# Tuning a nanobody against a MobA-like NTP transferase domain protein

The target was a MobA-like NTP transferase domain-containing protein from Micrococcales, and the sequence may represent just one domain of it. The site spanned a helix and the loop following it, a neighbouring helical patch, and a short strand with nearby loops.

Target sequence: MPVDDGSVIRREYFALILAGGRSSRLHHTAPAPTPDKPLLRDSSGTLLEHSLRELSRWADVPSQRCVIVGPQDLPVPAGTTVTREDPPFSGPAAAIHAGLVAVGRLLSPQDDAGSRSEPWVYLTAADMPQSGPGFTALRKAVESTEATVDAAVGIDDHHWQPLLSLVRWSAALQAFGPDSAGASIRSRLSKLNLVEAPIPHAAGADVDTWEDAVTLGFTSVTGEEDS

Starting nanobody (VHH): EVQVVESGGGLVQPGGSLRLSCAASGFSFSFSDNIIGWYRQAPGNQHERVAIIISGGYTFYPDSVKGRFTISRDNAKNTGYLQMNSLKSEDTAVYYCATWLFRRGGSALVYWGQGTQVTVSS

Here is the predicted structure of the unmutated complex.
Amino acid sequence: MPVDDGSVIRREYFALILAGGRSSRLHHTAPAPTPDKPLLRDSSGTLLEHSLRELSRWADVPSQRCVIVGPQDLPVPAGTTVTREDPPFSGPAAAIHAGLVAVGRLLSPQDDAGSRSEPWVYLTAADMPQSGPGFTALRKAVESTEATVDAAVGIDDHHWQPLLSLVRWSAALQAFGPDSAGASIRSRLSKLNLVEAPIPHAAGADVDTWEDAVTLGFTSVTGEEDS
Amino acid sequence: EVQVVESGGGLVQPGGSLRLSCAASGFSFSFSDNIIGWYRQAPGNQHERVAIIISGGYTFYPDSVKGRFTISRDNAKNTGYLQMNSLKSEDTAVYYCATWLFRRGGSALVYWGQGTQVTVSS
Repeated sequence: MPVDDGSVIRREYFALILAGGRSSRLHHTAPAPTPDKPLLRDSSGTLLEHSLRELSRWADVPSQRCVIVGPQDLPVPAGTTVTREDPPFSGPAAAIHAGLVAVGRLLSPQDDAGSRSEPWVYLTAADMPQSGPGFTALRKAVESTEATVDAAVGIDDHHWQPLLSLVRWSAALQAFGPDSAGASIRSRLSKLNLVEAPIPHAAGADVDTWEDAVTLGFTSVTGEEDS
Repeated sequence: EVQVVESGGGLVQPGGSLRLSCAASGFSFSFSDNIIGWYRQAPGNQHERVAIIISGGYTFYPDSVKGRFTISRDNAKNTGYLQMNSLKSEDTAVYYCATWLFRRGGSALVYWGQGTQVTVSS
């Protein structure tokens, strides 16, 4: 591992999951009233539950190191932190700011005044139920580069996938400062010293419309298996 | 009503030191649960975070000030501090204290002070 002062650099990984959007296109396209996207279900659980399992399985980030940015009444596993941008619906960059502040509260005290390890945060959303291999690619990109970087951004067919990113917490909090309302995720990520990480196409497959929900099998609203 | 007031700015020569204070009042939560940050803005620039201290005692600084600036807090006085040593002309800016107070619903509200001017010139 590279060292910057003669000691081994250790990384600690957290996750920040956006789950607070309006789901407007889902509701507009659905044939009947439906829950917001994070609560859409298949036979194995909600989209939010799938996202948490992908982080646990593929990124080794347990729910205690996850921050969900969304409504406070979201059903989440014990130990999972929920926060919200203020005012709600101020855009995804503001949501990321709120989530990064909440990650800061999860950091353990350390004995030395200077940290030799830095927290890293997966930036993701609760609408990509197959995202796990993307997290693997992101970590590989961060851990294998010899240059000092602040982020890896997922790329699929020459397009950034900003909500499949892995960012250094301190640099991200600078880029996604308290003035993030109305800003794009891309504009804030572009301020970072980053690498692009090729990700599998399926990792970025998301639910945005009812047709997406049908295609990915997330059409149960009661938890009953009926397809 | 939450209020955040900065003090301690001024004119200083290069190589000098200043200590900024950030006094917070008007909240019912423990100050030790809050996050305190110092930001600066020079004319024509965006806000730059120069220090943050989180509830667990971790501190973080960008490379531009690391080793020269130290953030601290005195929870009994509901006050945060920024000790700025070895000041350079590029440190000239308005310095703002930001305090994140966490509501029972889990959201964090940010409260800004009005800013204090720091000018470093020979």

Numbering runs sequentially along each chain, without an antibody numbering scheme. All structures and outcomes came from computation, and none was measured in the lab.

Initially, the binder's CDR1 lay against target Val101 and Arg105, and CDR2 covered target Leu107 and Trp169. CDR3 stretched from target His97 and Val101 to the strand around Thr83, while the framework met target Gln174 and Pro178. A script chose the changes, and each candidate was compared with its parent, the best design up to that point.

## 1. p.Ile54Thr

With p.Ile54Thr in CDR2, the candidate ranked far higher and became the parent. Isoleucine had rested against target Gly104 and Leu107, whereas threonine met Gly104 and Trp169. Nearby, binder Tyr58 picked up target Pro119 and Trp169 as binder Phe60 let go of Leu107 and Pro119. Helix ends often expose backbone polar groups, so a smaller, polar side chain plausibly suited this spot.

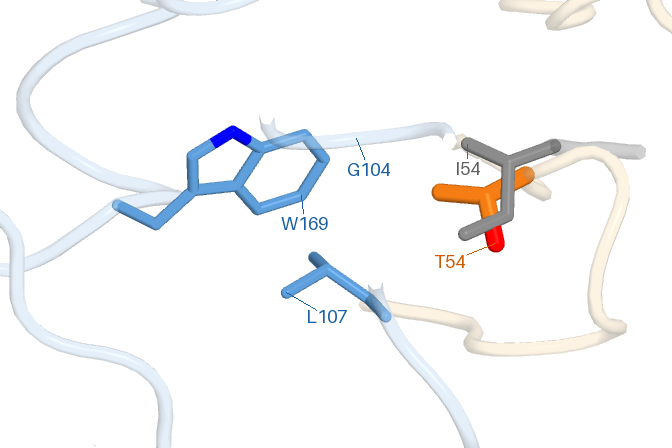
The p.Ile54Thr change, with the old side chain in gray, the new one in orange, and target Gly104, Leu107 and Trp169 in blue. Only one of the repeated predictions is pictured each time, with dashes for its possible hydrogen bonds; only those that persist from model to model count as bonds in the text.

## 2. p.Ile35Leu/p.Thr54Asn

The pair p.Ile35Leu/p.Thr54Asn strengthened predicted binding, and both changes were kept. In CDR2, Asn54 replaced threonine's packing with hydrogen bonds to the backbone of target Gly104 and Leu107. In CDR1, Leu35 leaned on target Gly104 and Arg105, where isoleucine had met Val101 and Gly104. An amide is a natural partner for exposed backbone, although neither change was tested alone.

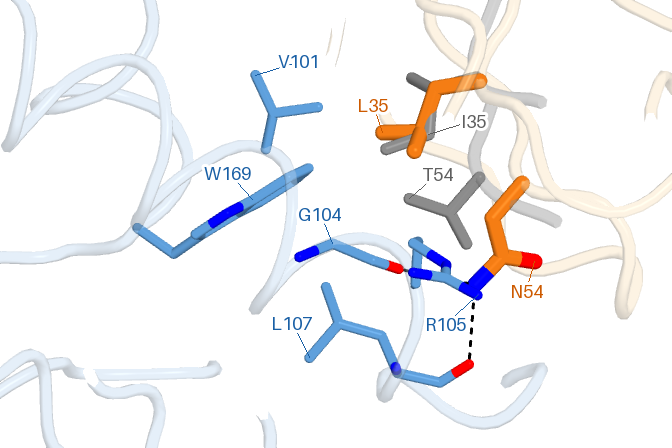
The p.Ile35Leu/p.Thr54Asn changes beside target Val101, Gly104, Arg105, Leu107 and Trp169.

## 3. p.Asn34Ser/p.Leu109Lys

The candidate carrying p.Asn34Ser/p.Leu109Lys ranked better and took over as parent. CDR1 position 34 had no lasting target contact before or after. In CDR3, Leu109 had sat against target Asp86, which lysine only grazed. A positive charge may suit that acidic neighbour better than a hydrocarbon does, but the contacts did not clearly explain the gain.

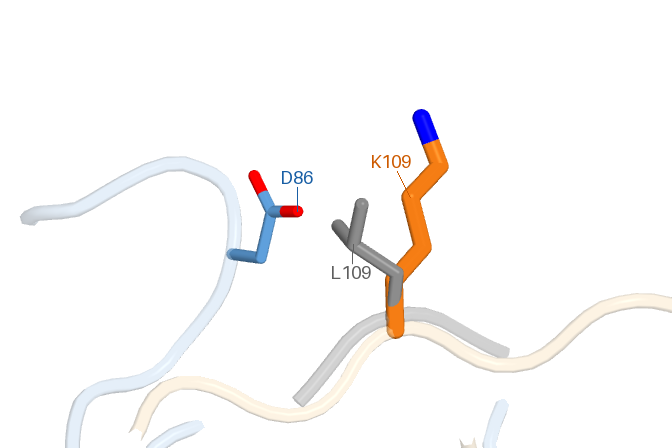
The p.Leu109Lys change next to target Asp86.

## 4. p.Tyr58Phe/p.Lys109Phe

Predicted binding was far weaker with p.Tyr58Phe/p.Lys109Phe, so the parent stayed. Without its hydroxyl, CDR2 residue 58 retained target Leu107, Ser108 and Trp169 but lost Pro109 and Gln110. Binder Phe109 put a nonpolar ring against target Asp86. Reduced loop coverage, a poorly matched carboxylate or both could have been responsible.

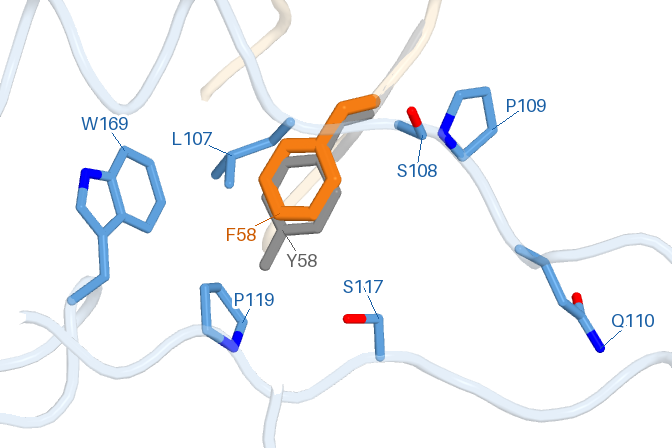
The p.Tyr58Phe change among target residues including Leu107, Ser108, Pro109, Gln110 and Trp169.

## 5. p.Asn54Tyr/p.Gly105Ile

Combining p.Asn54Tyr/p.Gly105Ile gave a candidate that ranked far lower and was discarded. It could not be placed reliably on the target, leaving its contacts unknown. In the parent, binder Asn54 had bonded to target backbone, and CDR3 Gly105 had brushed target Gln72 and Val82. Tyrosine may have crowded the helix end, or isoleucine may have restricted the CDR3 loop.

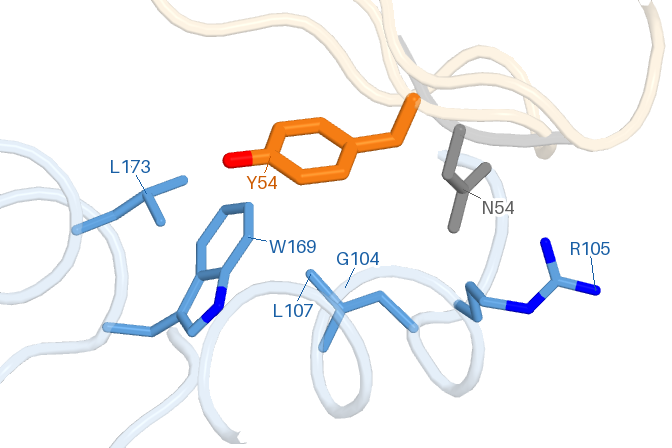
The p.Asn54Tyr change with target Gly104, Arg105, Leu107, Trp169 and Leu173.

## 6. p.Phe102Tyr

On its own, p.Phe102Tyr in CDR3 ranked worse and was not kept. Phenylalanine had covered target Val101, Ala102 and Arg105, of which tyrosine held only Arg105. Binder Leu35 also lost target Gly104 and Arg105, while the backbone of binder Asp33 gained a hydrogen bond to Arg105. The added hydroxyl apparently shifted packing along the helix, though that need not have caused the drop.

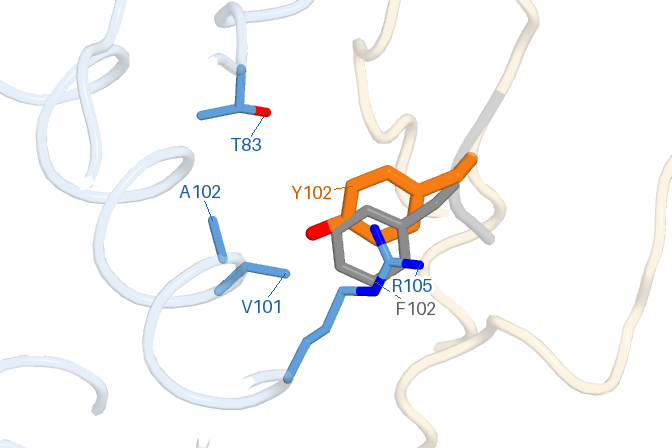
The p.Phe102Tyr change near target Thr83, Val101, Ala102 and Arg105.

## 7. p.Tyr58His/p.Ala108His

The double change p.Tyr58His/p.Ala108His ranked far worse, leaving the parent in place. Binder Tyr58 had spread across target Leu107 to Gln110 and Trp169, but histidine merely skimmed Leu107, Ser108 and Ser117. In CDR3, His108 pressed on target Ala98 and Val101, where alanine had made only glancing contacts. The smaller ring at 58 may have covered too little, though burying a polar histidine at 108 could also have been costly.

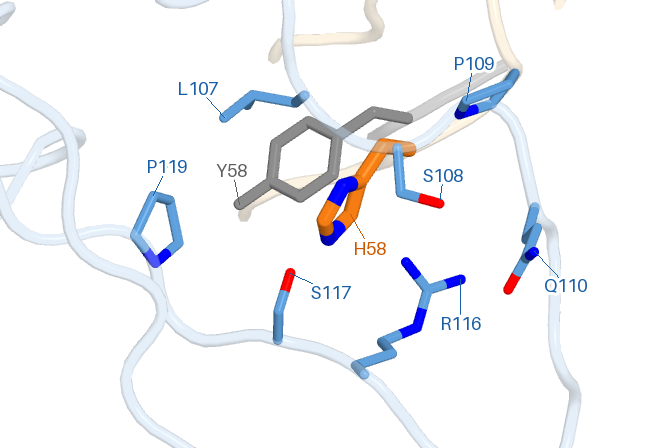
The p.Tyr58His change with target residues including Leu107, Ser108, Pro109, Gln110 and Ser117.

## 8. p.Thr59Met/p.Lys109Arg

After p.Thr59Met/p.Lys109Arg, predicted binding was essentially unchanged, and the parent was retained. Neither residue at CDR2 position 59 engaged the target consistently. Binder Arg109 turned lysine's faint contact with target Asp86 into a salt bridge. Such pairs often gain little when water competes for the charges, which may explain the tie, unless methionine offset a benefit.

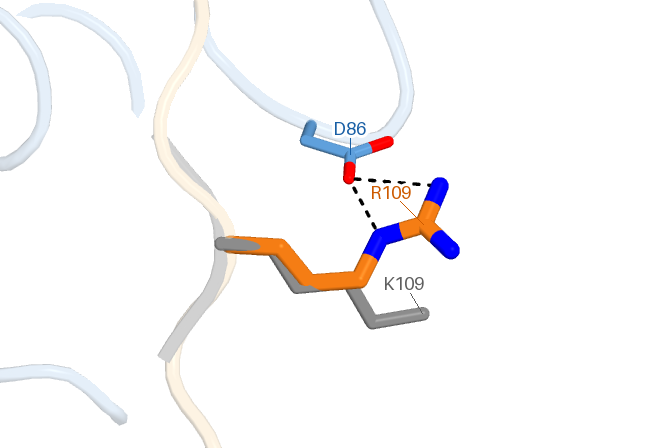
The p.Lys109Arg change beside target Asp86.

## 9. p.Phe60Asn/p.Gly106Tyr

With p.Phe60Asn/p.Gly106Tyr, the candidate ranked higher, and both changes were carried forward. CDR3 Gly106 had offered just a backbone hydrogen bond to target Thr83. Tyrosine preserved it, added hydrogen bonds to the backbone of target Gly70 and Gln72, and nestled against Pro71, Gln72, Val82, Thr83 and Arg84. Binder Ala108 also gained a main-chain hydrogen bond with target Arg84.

In CDR2, Phe60 had rested on target Ser170, while asparagine only grazed Trp169 and Ser170. Tyr106 looked the likelier contributor, but this candidate did not separate the two.

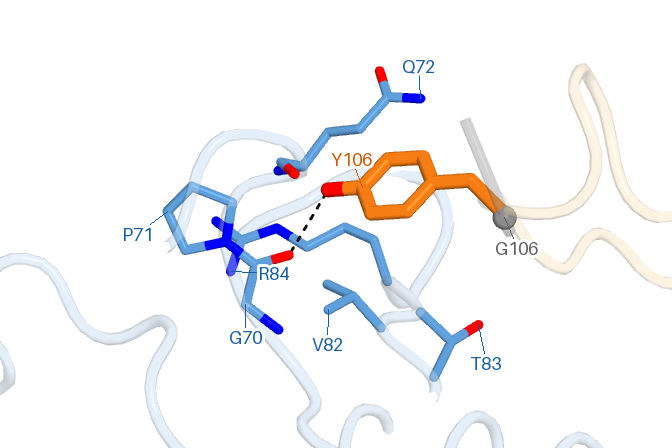
The p.Gly106Tyr change with target Gly70, Pro71, Gln72, Val82, Thr83 and Arg84.

## 10. p.Asn54Phe

The single change p.Asn54Phe made predicted binding far weaker and was dropped. The ring contacted target Gly104, Arg105 and Trp169 but could not reproduce asparagine's hydrogen bonds to the backbone. Binder Leu35 lost target Val101 and Gly104, and binder Ile52 lost Trp169. Together with the earlier variants, this suggested that position 54 favored a compact, polar residue.

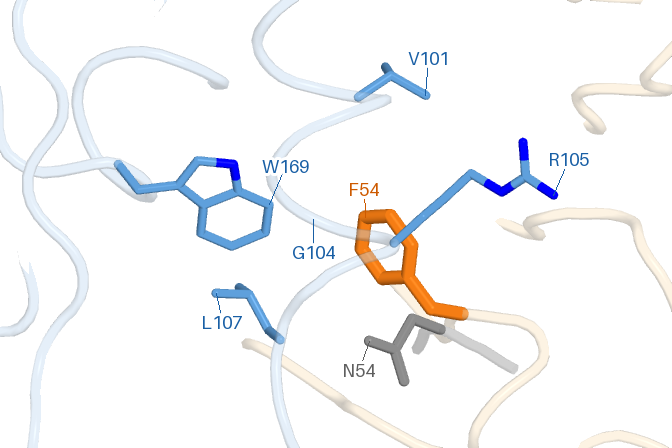
The p.Asn54Phe change beside target Val101, Gly104, Arg105, Leu107 and Trp169.

## 11. p.Tyr58Leu

The p.Tyr58Leu candidate ranked lower and was set aside. Leucine still met target Leu107, Ser108 and Pro109 but no longer reached Trp169. Tyrosine's longer, aromatic side chain probably helped by bridging that loop and the tryptophan.

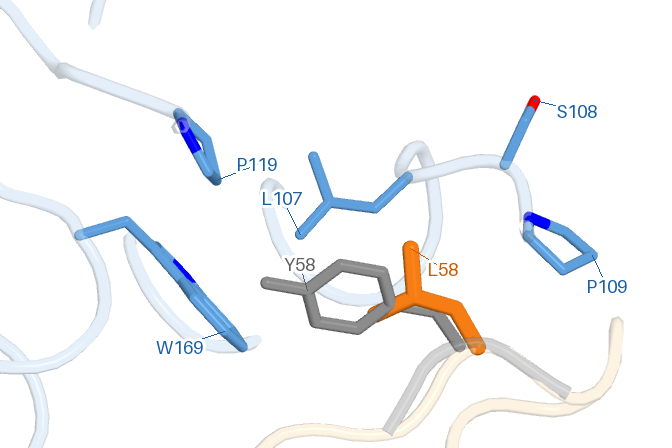
The p.Tyr58Leu change with target Leu107, Ser108, Pro109, Pro119 and Trp169.

## 12. p.Phe102Glu

Introducing p.Phe102Glu left the ranking about level, so the parent remained. Glutamate gave up phenylalanine's packing against target Val101 and Arg105, keeping only a faint contact with the latter. New backbone hydrogen bonds may have compensated, from binder Asp33 and Trp100 to target Arg105 and from binder Gly105 to target Thr83. Since tyrosine had shed similar packing and fared worse, packing alone did not explain this position.

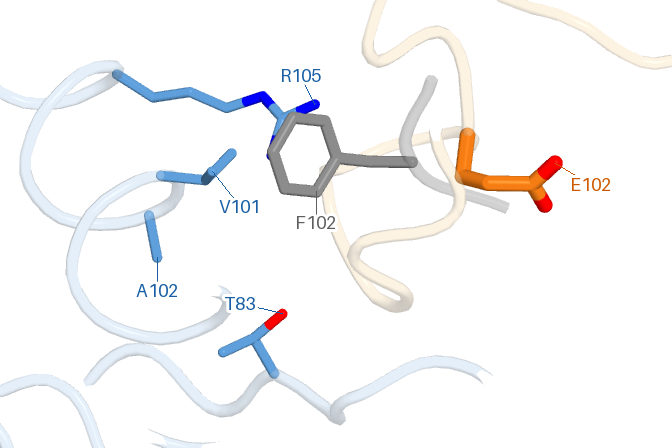
The p.Phe102Glu change near target Thr83, Val101, Ala102 and Arg105.

## 13. p.Asp33Tyr/p.Val110Tyr

The pair p.Asp33Tyr/p.Val110Tyr ranked far worse and was rejected. Modelling gave no trustworthy bound arrangement. Previously, CDR1 Asp33 had lightly touched target Arg105, and CDR3 Val110 had sat against target Pro178. Losing a negative charge near arginine or crowding the proline might have mattered, but both explanations were speculative.

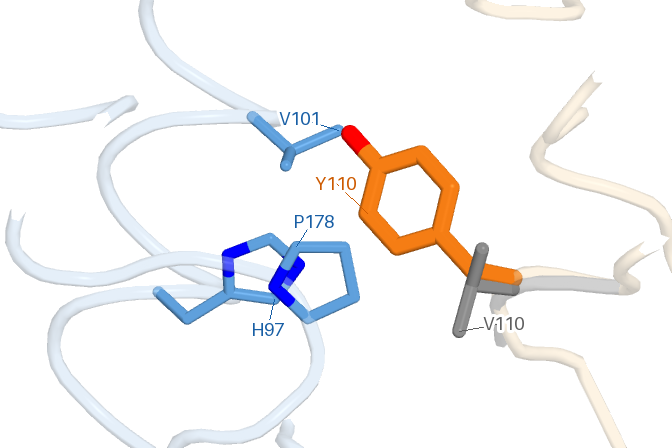
The p.Val110Tyr change, with the variant overlaid on the parent's pose, near target His97, Val101 and Pro178.

## 14. p.Tyr58Leu/p.Tyr106Met

For p.Tyr58Leu/p.Tyr106Met, predicted binding was far weaker, and neither change was adopted. Binder Leu58 again missed target Trp169. Met106 lost tyrosine's hydrogen bonds and only brushed target Gln72, Val82 and Thr83. Because p.Tyr58Leu alone had cost less on the same parent, the additional drop pointed to the loss of Tyr106.

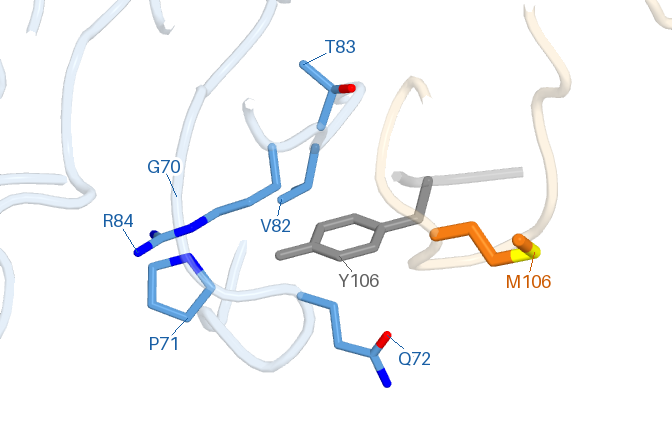
The p.Tyr106Met change with target Gly70, Pro71, Gln72, Val82, Thr83 and Arg84.

## The final design and what the predictions favor

Candidate 9 was the best overall, ranking far above the start with a confidently predicted interface. It carried p.Asn34Ser/p.Ile35Leu/p.Ile54Asn/p.Phe60Asn/p.Gly106Tyr/p.Leu109Lys.

Final sequence: EVQVVESGGGLVQPGGSLRLSCAASGFSFSFSDSLIGWYRQAPGNQHERVAIINSGGYTNYPDSVKGRFTISRDNAKNTGYLQMNSLKSEDTAVYYCATWLFRRGYSAKVYWGQGTQVTVSS

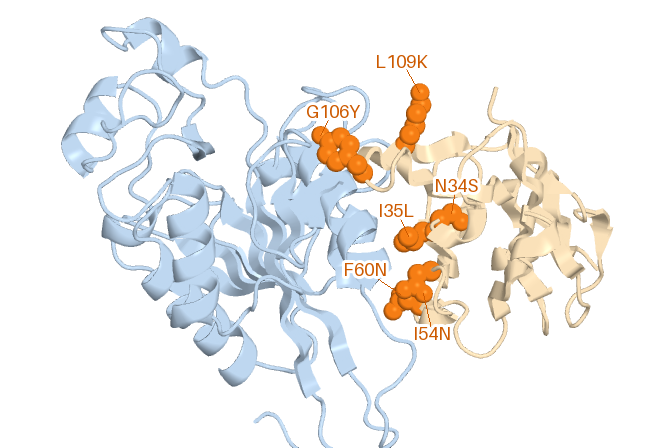
The whole final complex, with the target in pale blue, the binder in pale orange, and side chains that differ from the start as orange spheres.

The predictions favored a small, polar residue at binder position 54, such as asparagine bonding to the backbone of target Gly104 and Leu107. They also favored tyrosine at 58, spanning the target's Leu107 loop and Trp169, and tyrosine at 106, lying on the Thr83 strand while bonding to the Gly70 loop. Around these, binder Leu35, Trp100 and Phe102 covered the target's Val101 helix, and the framework held Gln174 and Pro178, although Trp100 and the framework were never varied.

Lysine or arginine appeared acceptable at binder position 109, with no evident reward for a salt bridge, and position 102 tolerated glutamate better than tyrosine. The predictions argued against aromatic bulk at 54 and against replacing Tyr58 or Tyr106. Larger residues at binder positions 33, 105, 108 and 110, and phenylalanine at 109, also warranted caution, though each was tried only alongside another change.